Substitutions in a minibinder against an MXAN-0049 immunity protein

The starting design is a helical minibinder of 78 residues, modelled against the Immunity MXAN-0049 protein domain-containing protein from Cystobacterineae, possibly a single domain of it. All structures here are predictions, and every binding outcome is computed from their interfaces rather than measured.

Target sequence: MSADNRKFWILDTVSNPGAVIEQVPAGTPSKWRFFKGKSLASEFPAGATVKFSEDFPKQRKLFDFVANTLSLLIVSRKVRDILDAVGVDGCEYMPVGVRDHKDKLVGPGYFIVHPLGGEDGVDMEKSVYDKDPFDEKQIHLIHKLVLKKEAISPNVRLFRFKTLMRHYVVDQTVAEALQKGGVSGFRLLETEGWNGSYMNLE

Starting binder sequence: MTEFQRKLTESLIKTVEKYVKEDDSHIVYFPPADYAEFLSDGVSEEDKKHVDKLEEKIREYNRNKGMSSEEFIRRLRE

Co-folded model of the target and the binder:
């Protein structure tokens, strides 16, 4: 039995006081397709933009990680450069411009980060979760996350779990690079025992 | 209400019951409608309209800071 000392983190976005996106760009694939782990870059429109949501009119700060209701990972060029520098593989980067509430292009060099595939790294026997009502192999609500580290590919640094595709996971190398990189709008949550909270609800 | 619509609405209610405790964080991640369509590529036009109605109810909740989570759940069940 080998010891697997890899540490992983849930990569989450911070919304307040940051801007919030609620709509995918016009002409993109159906938003459900972003969570199947299949390539989308060739279907993504040139000149795609997203806009600050009118439902959050006071949230106007453009962070390096842009909050959204779509479970997408939307990042600045600065974040992409950090990810590239530490050797993140297996992601597509789809260019997107960010417009403010007045349609001004305030973020011309942003990207949707789209991890391909997915890892089997959730211990479905030991984890506590509600099954998805439409696919019993999927997790709807996680209450206690237990990892099966041996099922996680040895070199993956940014990924999603096949059974939990709406949450982004990074290894320790990426976590440290982001923390040192002076980028805004993210937080890291420990994976083991995670109760599904994107904020501390306790 | 079709079986799809009932399951989707109930999954959204469970999400709200689990996570709606702090005003400024719970609104950003209400993915059950998107989540259900992710798993159900073959949904009918009637079911897609139901998803649109749920999404609008979510946006109304996000816009109306005076609405309680209990009132939101009640509206979801309508």
């Amino acid at each position: 039995m080998s010891a697997d000392n890899r540490k992983f983190w849930i990569l989450d976005t911070v919304s307040n006081p940051g801007a919030v996106i609620e709509q995918v760009p016009a002409g993109t694939p159906s938003k459900w397709r972003f969570f199947k782990g299949k390539s989308l870059a060739s279907e993504f429109p040139a000149g795609a933009t997203v806009k600050f949501s009118e439902d959050f009119p006071k949230q106007r700060k453009l962070f390096d990680f842009v909050a959204n209701t779509l479970s997408l990972l939307i990042v600045s060029r600065k974040v992409r450069d950090i990810l590239d520098a530490v050797g993140v593989d297996g992601c597509e980067y789809m260019p997107v411009g960010v417009r403010d509430h007045k349609d001004k292009l305030v973020g011309p060099g942003y990207f949707i980060v789209h991890p391909l595939g997915g890892e089997d790294g959730v211990d479905m026997e030991k984890s506590v979760y509600d099954k998805d009502p439409f696919d019993e192999k999927q997790i709807h609500l996680i209450h206690k996350l237990v990892l099966k580290k041996e099922a996680i590919s040895p070199n993956v640094r940014l990924f999603r779990f096949k059974t939990l595709m709406r949450h982004y996971v990074v290894d320790q190398t990426v976590a440290e690079a982001l923390q040192k990189g002076g980028v805004s709008g993210f937080r890291l949550l420990e994976t083991e025992g995670w109760n599904g909270s994107y904020m501390n609800l306790e | 209400m079709t079986e799809f619509q009932r399951k989707l609405t109930e999954s959204l209610i469970k999400t709200v019951e689990k996570y709606v405790k702090e005003d400024d964080s719970h609104i950003v991640y209400f993915p059950p409608a998107d989540y259900a369509e992710f798993l159900s590529d073959g949904v009918s036009e009637e079911d897609k309209k139901h998803v649109d109605k749920l999404e609008e109810k979510i946006r109304e909740y996000n816009r109306n800071k005076g609405m309680s989570s209990e009132e939101f759940i009640r509206r979801l069940r309508e």

The binder's first helix lies along the target's Pro133, Phe134, His140 and His143, reaching as far as Tyr198. Its second helix faces the target's Trp32, Lys36, Asp132 and Arg166, and its third meets the target's Lys31, Asp55 and Phe56. Each candidate carries substitutions in the binder and is compared with the template, the best design up to that point.

1. Asp34Glu lengthens an acidic side chain in the second helix that rests against the target's Trp32 and Arg166. Predicted affinity is essentially unchanged, and the template stays. Glu34 forms a salt bridge with Arg166 but no longer packs on Trp32, so one interaction may simply offset the other.

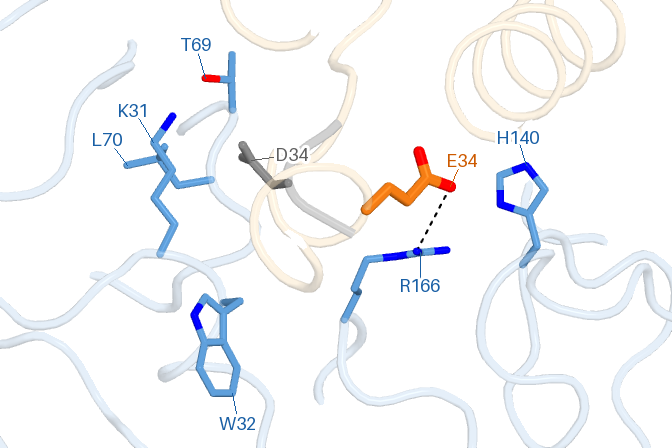
Asp34Glu, with the old side chain in gray, the new one in orange, and target residues including Trp32 and Arg166 in blue. Throughout, dashed lines are the polar contacts of just the one model drawn; the text goes by what most predictions agree on, which may be fewer bonds.

2. Lys7Phe, Ser25Asn and Ser40Ala come together. Lys7, in the first helix, lies against the target's Pro133 and Phe134, while neither serine has a steady partner. Predicted affinity falls sharply, and all three are discarded. Phe7 keeps the same neighbours, Asn25 reaches the target's Met199, and Ala40 makes no lasting contact. Elsewhere, the binder's Thr15 loses its hydrogen bond to the target's His140, and its Asp34 leaves the target's Trp32. These losses may contribute, but no single substitution can be blamed.

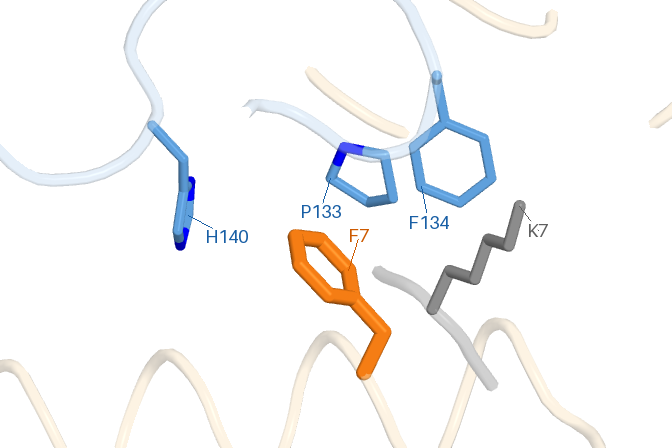
Lys7Phe beside the target's Pro133, Phe134 and His140.

3. This candidate combines Lys18Met, Pro31Glu and Arg59His. Lys18 packs on the target's Leu141 and hydrogen-bonds to its His143 and Asn195 backbone; Pro31 touches the target's Arg166, and Arg59 only grazes the surface. Predicted binding is about as strong as before, so the template stands. In a shifted pose, Met18 keeps the packing without the hydrogen bonds, Glu31 meets the target's Lys31 and Leu70, and His59 hydrogen-bonds to the target's Asp55. Gains and losses plausibly cancel.

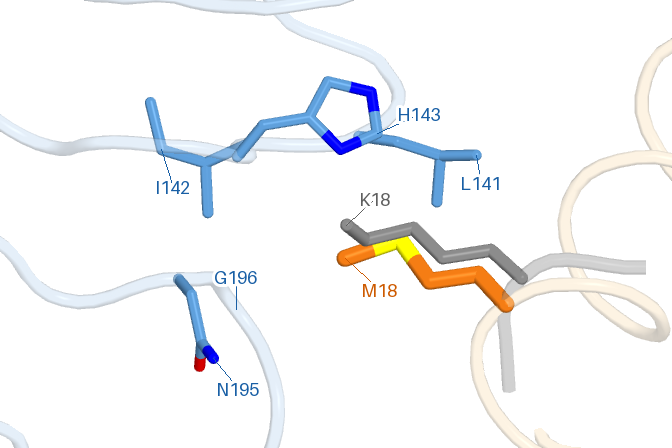
Lys18Met with the target's Leu141, His143, Asn195 and Gly196.

4. Phe4Val, Tyr35Glu and Arg59Gln alter one position in each helix. Phe4 packs on the target's Phe134 and Tyr35 on its Asp132, while Arg59 is peripheral. The result is a poorer predicted binder and is dropped. Val4 still reaches Phe134, and Gln59 remains marginal, but Glu35 puts a negative charge beside Asp132. Repulsion is a likely cause, although the smaller side chain at position 4 may also matter.

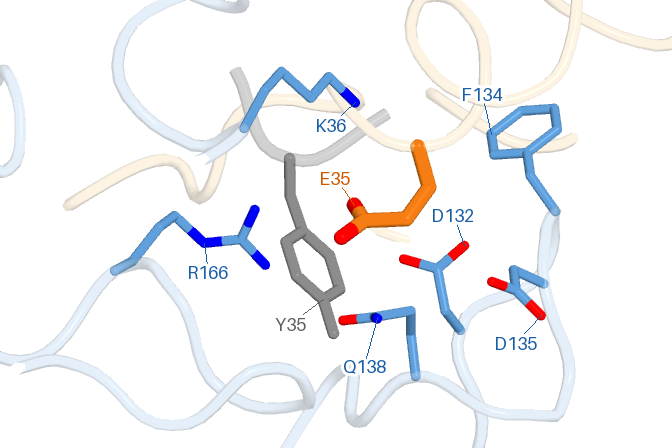
Tyr35Glu near the target's Asp132 and Phe134, with the old binder laid onto the new pose.

5. Phe30Arg, Pro31Gln and Phe38Lys affect the second helix and the loop before it. Phe30 has no steady contact, Pro31 touches the target's Arg166, and Phe38 its Lys36. Predicted affinity rises, and this candidate becomes the template. The pose shifts, and Arg30 hydrogen-bonds to the backbone of the target's Glu22, while its own backbone bonds to the target's Lys31 and Thr69. Gln31 stays on Arg166, Lys38 lies on the target's Trp32, and the binder's Tyr35 gains a hydrogen bond to the target's Asp132. Anchoring of the loop is an attractive explanation, though the credit belongs to the set.

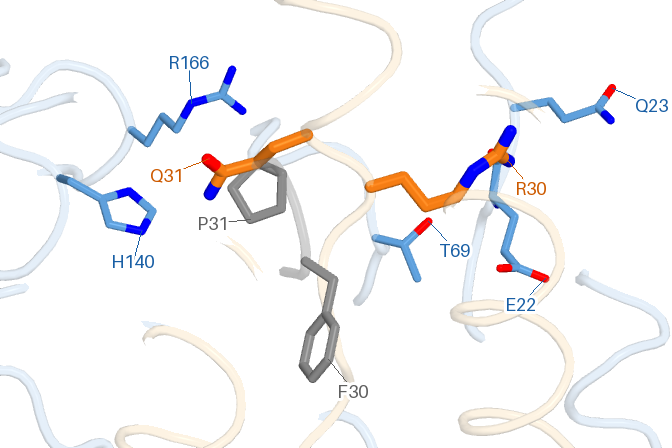
Phe30Arg and Pro31Gln with the target's Glu22, Thr69 and Arg166, the old binder laid onto the new pose.

6. Asp24Thr removes a charge from a loop position with no regular target partner. There is no clear predicted gain or loss, and Asp24 is retained. Thr24 just brushes the target's Asn200, which suggests that the position is too peripheral to contribute much.

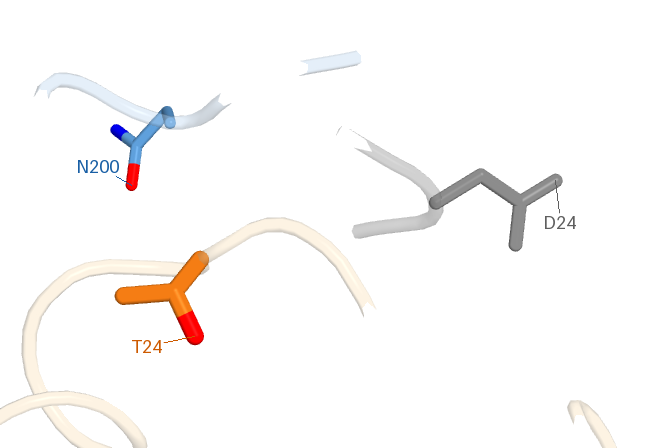
Asp24Thr near the target's Asn200, with the old binder laid onto the new pose.

7. Arg63Gly removes a third-helix side chain that forms a salt bridge with the target's Asp55. Predicted affinity holds level, leaving the template as it is. Gly63 scarcely reaches Asp55, so the bridge appears dispensable, as ion pairs at the edge of an interface often are.

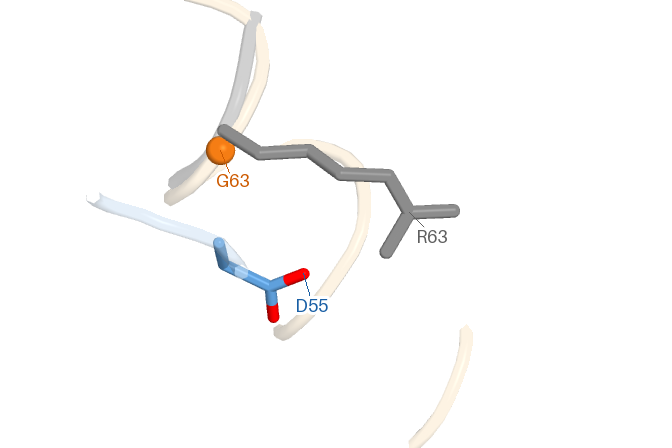
Arg63Gly opposite the target's Asp55.

8. Lys65Arg exchanges basic side chains at a loop position that hydrogen-bonds to the target's Gln59. Predicted binding is much the same, and the substitution is not kept. Arg65 gives up that bond and only skims the target's Phe56, implying that the bond adds little.

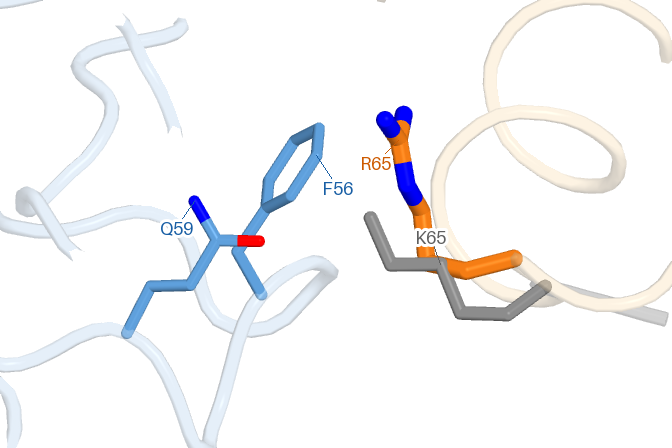
Lys65Arg with the target's Phe56 and Gln59.

9. Ser11Met, His26Tyr and Lys38Tyr replace residues that touch, respectively, the target's Pro133 and His140, its Tyr198, and its Trp32. Predicted affinity neither increases nor decreases appreciably, and the template remains. Met11 extends to the target's Phe134 while keeping its backbone hydrogen bond to His140, and Tyr38 spans the target's Trp32 and Lys36. However, Tyr26 loses contact, and the binder's Lys7 stops bonding to the Pro133 backbone. The added packing may only repay those losses.

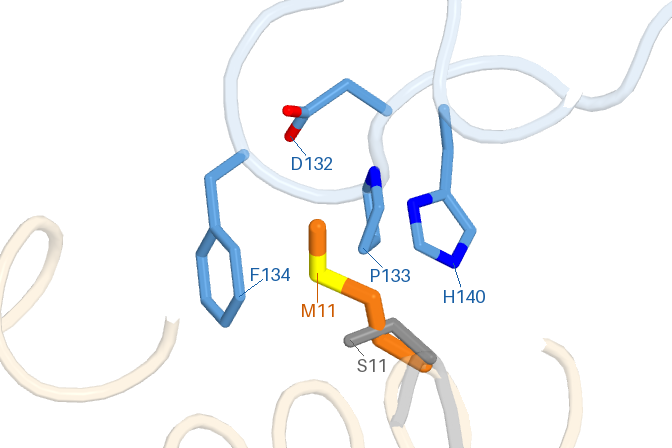
Ser11Met among the target's Pro133, Phe134 and His140.

10. Asp24Asn puts an amide in place of the loop carboxylate that lacks a steady contact. The candidate is an equivalent predicted binder and is set aside. Asn24 finds no partner either, consistent with a position that tolerates small polar residues whether charged or neutral.

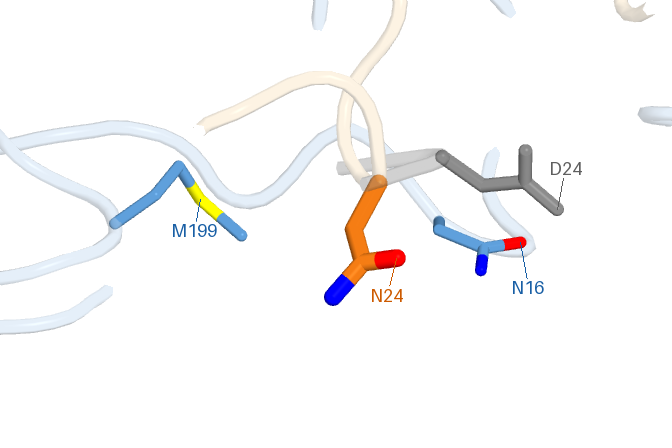
Asp24Asn near the target's Asn16 and Met199.

11. His26Asp, Gln31Ala and Tyr35Lys are made together. His26 packs on the target's Tyr198 and Gln31 on its Arg166, while Tyr35 hydrogen-bonds to its Asp132 and packs on its Phe134. Predicted binding is weaker, so none is carried forward. The pose moves, Ala31 and Lys35 make no steady contact, and Asp26 only grazes the target's Ser15. Lysine might have paired with Asp132, yet it does not, suggesting that an opposite charge cannot stand in for the tyrosine. The other two substitutions may share responsibility.

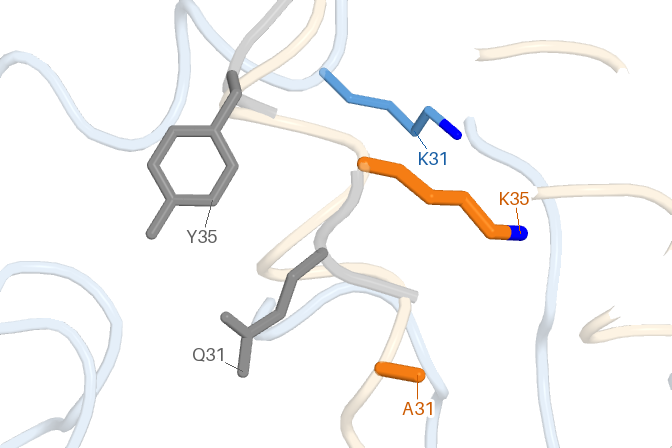
Tyr35Lys and Gln31Ala with the target's Lys31, the old binder laid onto the new pose.

12. Gly42Leu adds a hydrophobic side chain at a second-helix position with no steady target contact. Predicted affinity increases, making this the new template. Leu42 does not engage the target either. Elsewhere, the binder's Arg30 gains a salt bridge with the target's Glu22, while its Lys7 and Glu37 lose some packing. Leucine favors a helix more than glycine does and may steady the binder, but the contacts alone do not explain the gain.

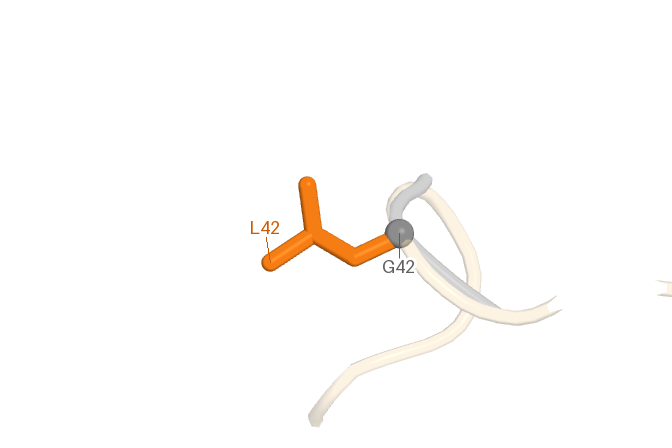
Gly42Leu, with no target residue close enough to be drawn.

13. Thr15Asn, Ile27Leu and Asp34Ala are combined. Thr15 hydrogen-bonds to the target's His140, Ile27 packs on its Val20 and Phe56, and Asp34 forms salt bridges with its Lys31 and Arg166. A predicted loss follows, and the template is kept. Asn15 and Leu27 hardly reach the target, Ala34 retains only packing on the target's Trp32, and the binder's Arg30 loses its salt bridge. All three sites give up interactions, so the cost may be shared.

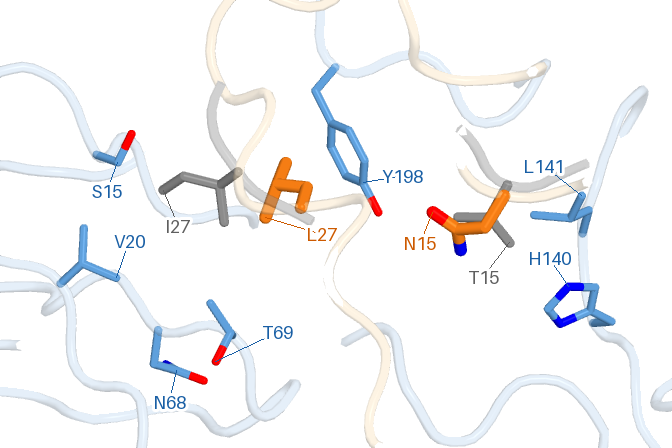
Ile27Leu and Thr15Asn with the target's Val20, Asn68, His140 and Leu141.

14. This candidate carries Glu22Ser, Ala33Met and Asp34Glu. The binder's Glu22 hydrogen-bonds to the target's Ser197, Ala33 has no regular partner, and Asp34 bridges the target's Lys31 and Arg166. Predicted affinity shows no real change, and the set is not adopted. Ser22 loses the hydrogen bond, and Met33 makes no steady contact. Glu34 keeps the bridge to Arg166 and packs on the target's Lys31 and Phe35. As in candidate 1, either acidic residue seems to serve here.

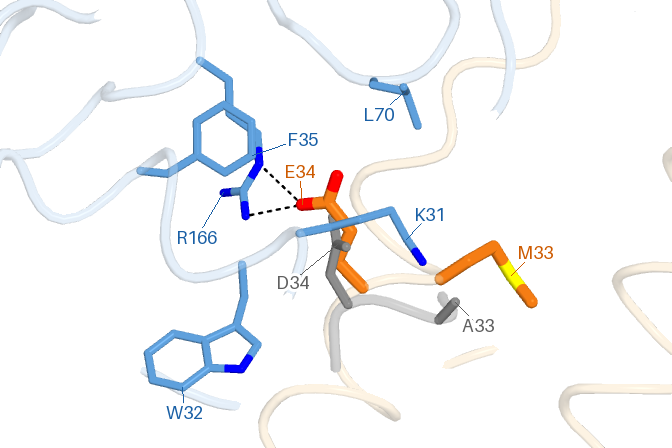
Asp34Glu and Ala33Met with the target's Lys31, Trp32, Phe35 and Arg166.

15. Lys18His changes a first-helix residue that packs on the target's Leu141 and hydrogen-bonds to its His143 and the backbone of its Ile142 and Asn195. Predicted binding stays comparable, and Lys18 remains. His18 preserves those bonds and most of the packing, so a full positive charge is probably unnecessary at this site.

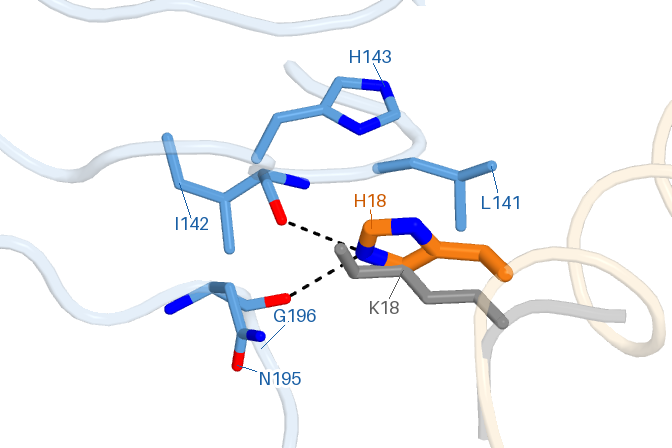
Lys18His beside the target's Leu141, Ile142, His143 and Asn195.

16. Leu8Gly, Ile27Val and Tyr35Phe each trim a side chain. Leu8 packs on the target's Phe134, Ile27 on its Val20 and Phe56, and Tyr35 both touches Phe134 and hydrogen-bonds to the target's Asp132. Predicted affinity decreases, and the template is unchanged. Gly8 nearly loses Phe134, Val27 has no steady contact, and Phe35 keeps its aromatic packing but lacks the hydroxyl that reached Asp132. Reduced hydrophobic contact and the missing bond could both contribute.

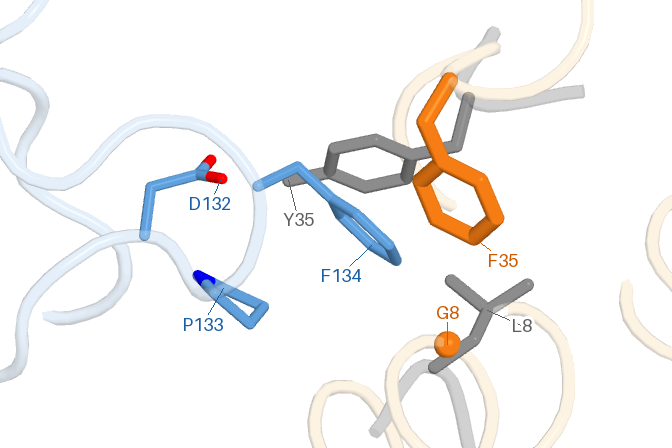
Tyr35Phe and Leu8Gly with the target's Asp132, Pro133 and Phe134.

The best design overall is candidate 12, which carries Phe30Arg, Pro31Gln, Phe38Lys and Gly42Leu. It is a better predicted binder than the start, and its interface is modelled with confidence.

Final binder sequence: MTEFQRKLTESLIKTVEKYVKEDDSHIVYRQPADYAEKLSDLVSEEDKKHVDKLEEKIREYNRNKGMSSEEFIRRLRE

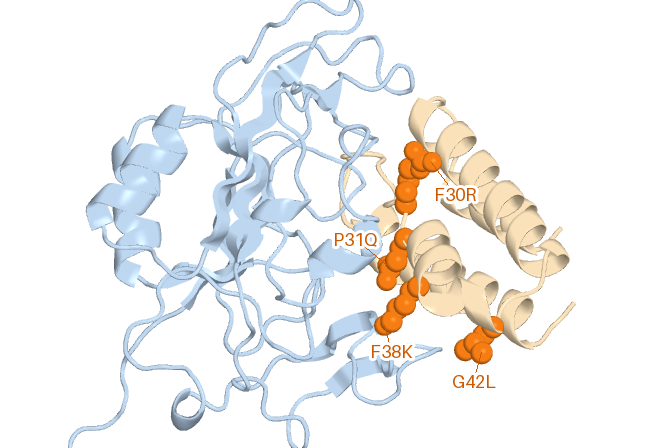
The final complex, with the target in pale blue, the binder in pale orange, and side chains that differ from the start as orange spheres.

The predictions favor a binder that surrounds the target's Phe134 with hydrophobic side chains, here Phe4, Leu8 and Leu39, and places Tyr35 where it can also hydrogen-bond to the target's Asp132. In the first helix, they favor Thr15 bonding to the target's His140, while position 18 accepts lysine, histidine or, with other changes, methionine against the target's Leu141 and His143. In the loop, Ile27 fits the target's Val20 and Phe56, and Arg30 ties the binder to the target's Glu22 and Thr69. Position 34 suits an acid facing the target's Arg166, and leucine is preferred to glycine at 42, despite making no steady contact. Binder positions 24, 63 and 65 appear tolerant.

The predictions argue against replacing the binder's Tyr35, especially with an acid beside the target's Asp132, and against altering its Thr15 or Ile27, removing the acid at 34, or shrinking the side chains around the target's Phe134. The combination of Lys7Phe, Ser25Asn and Ser40Ala gives the largest predicted loss. These cautions all come from grouped substitutions, so they mark risky positions without establishing the cost of each.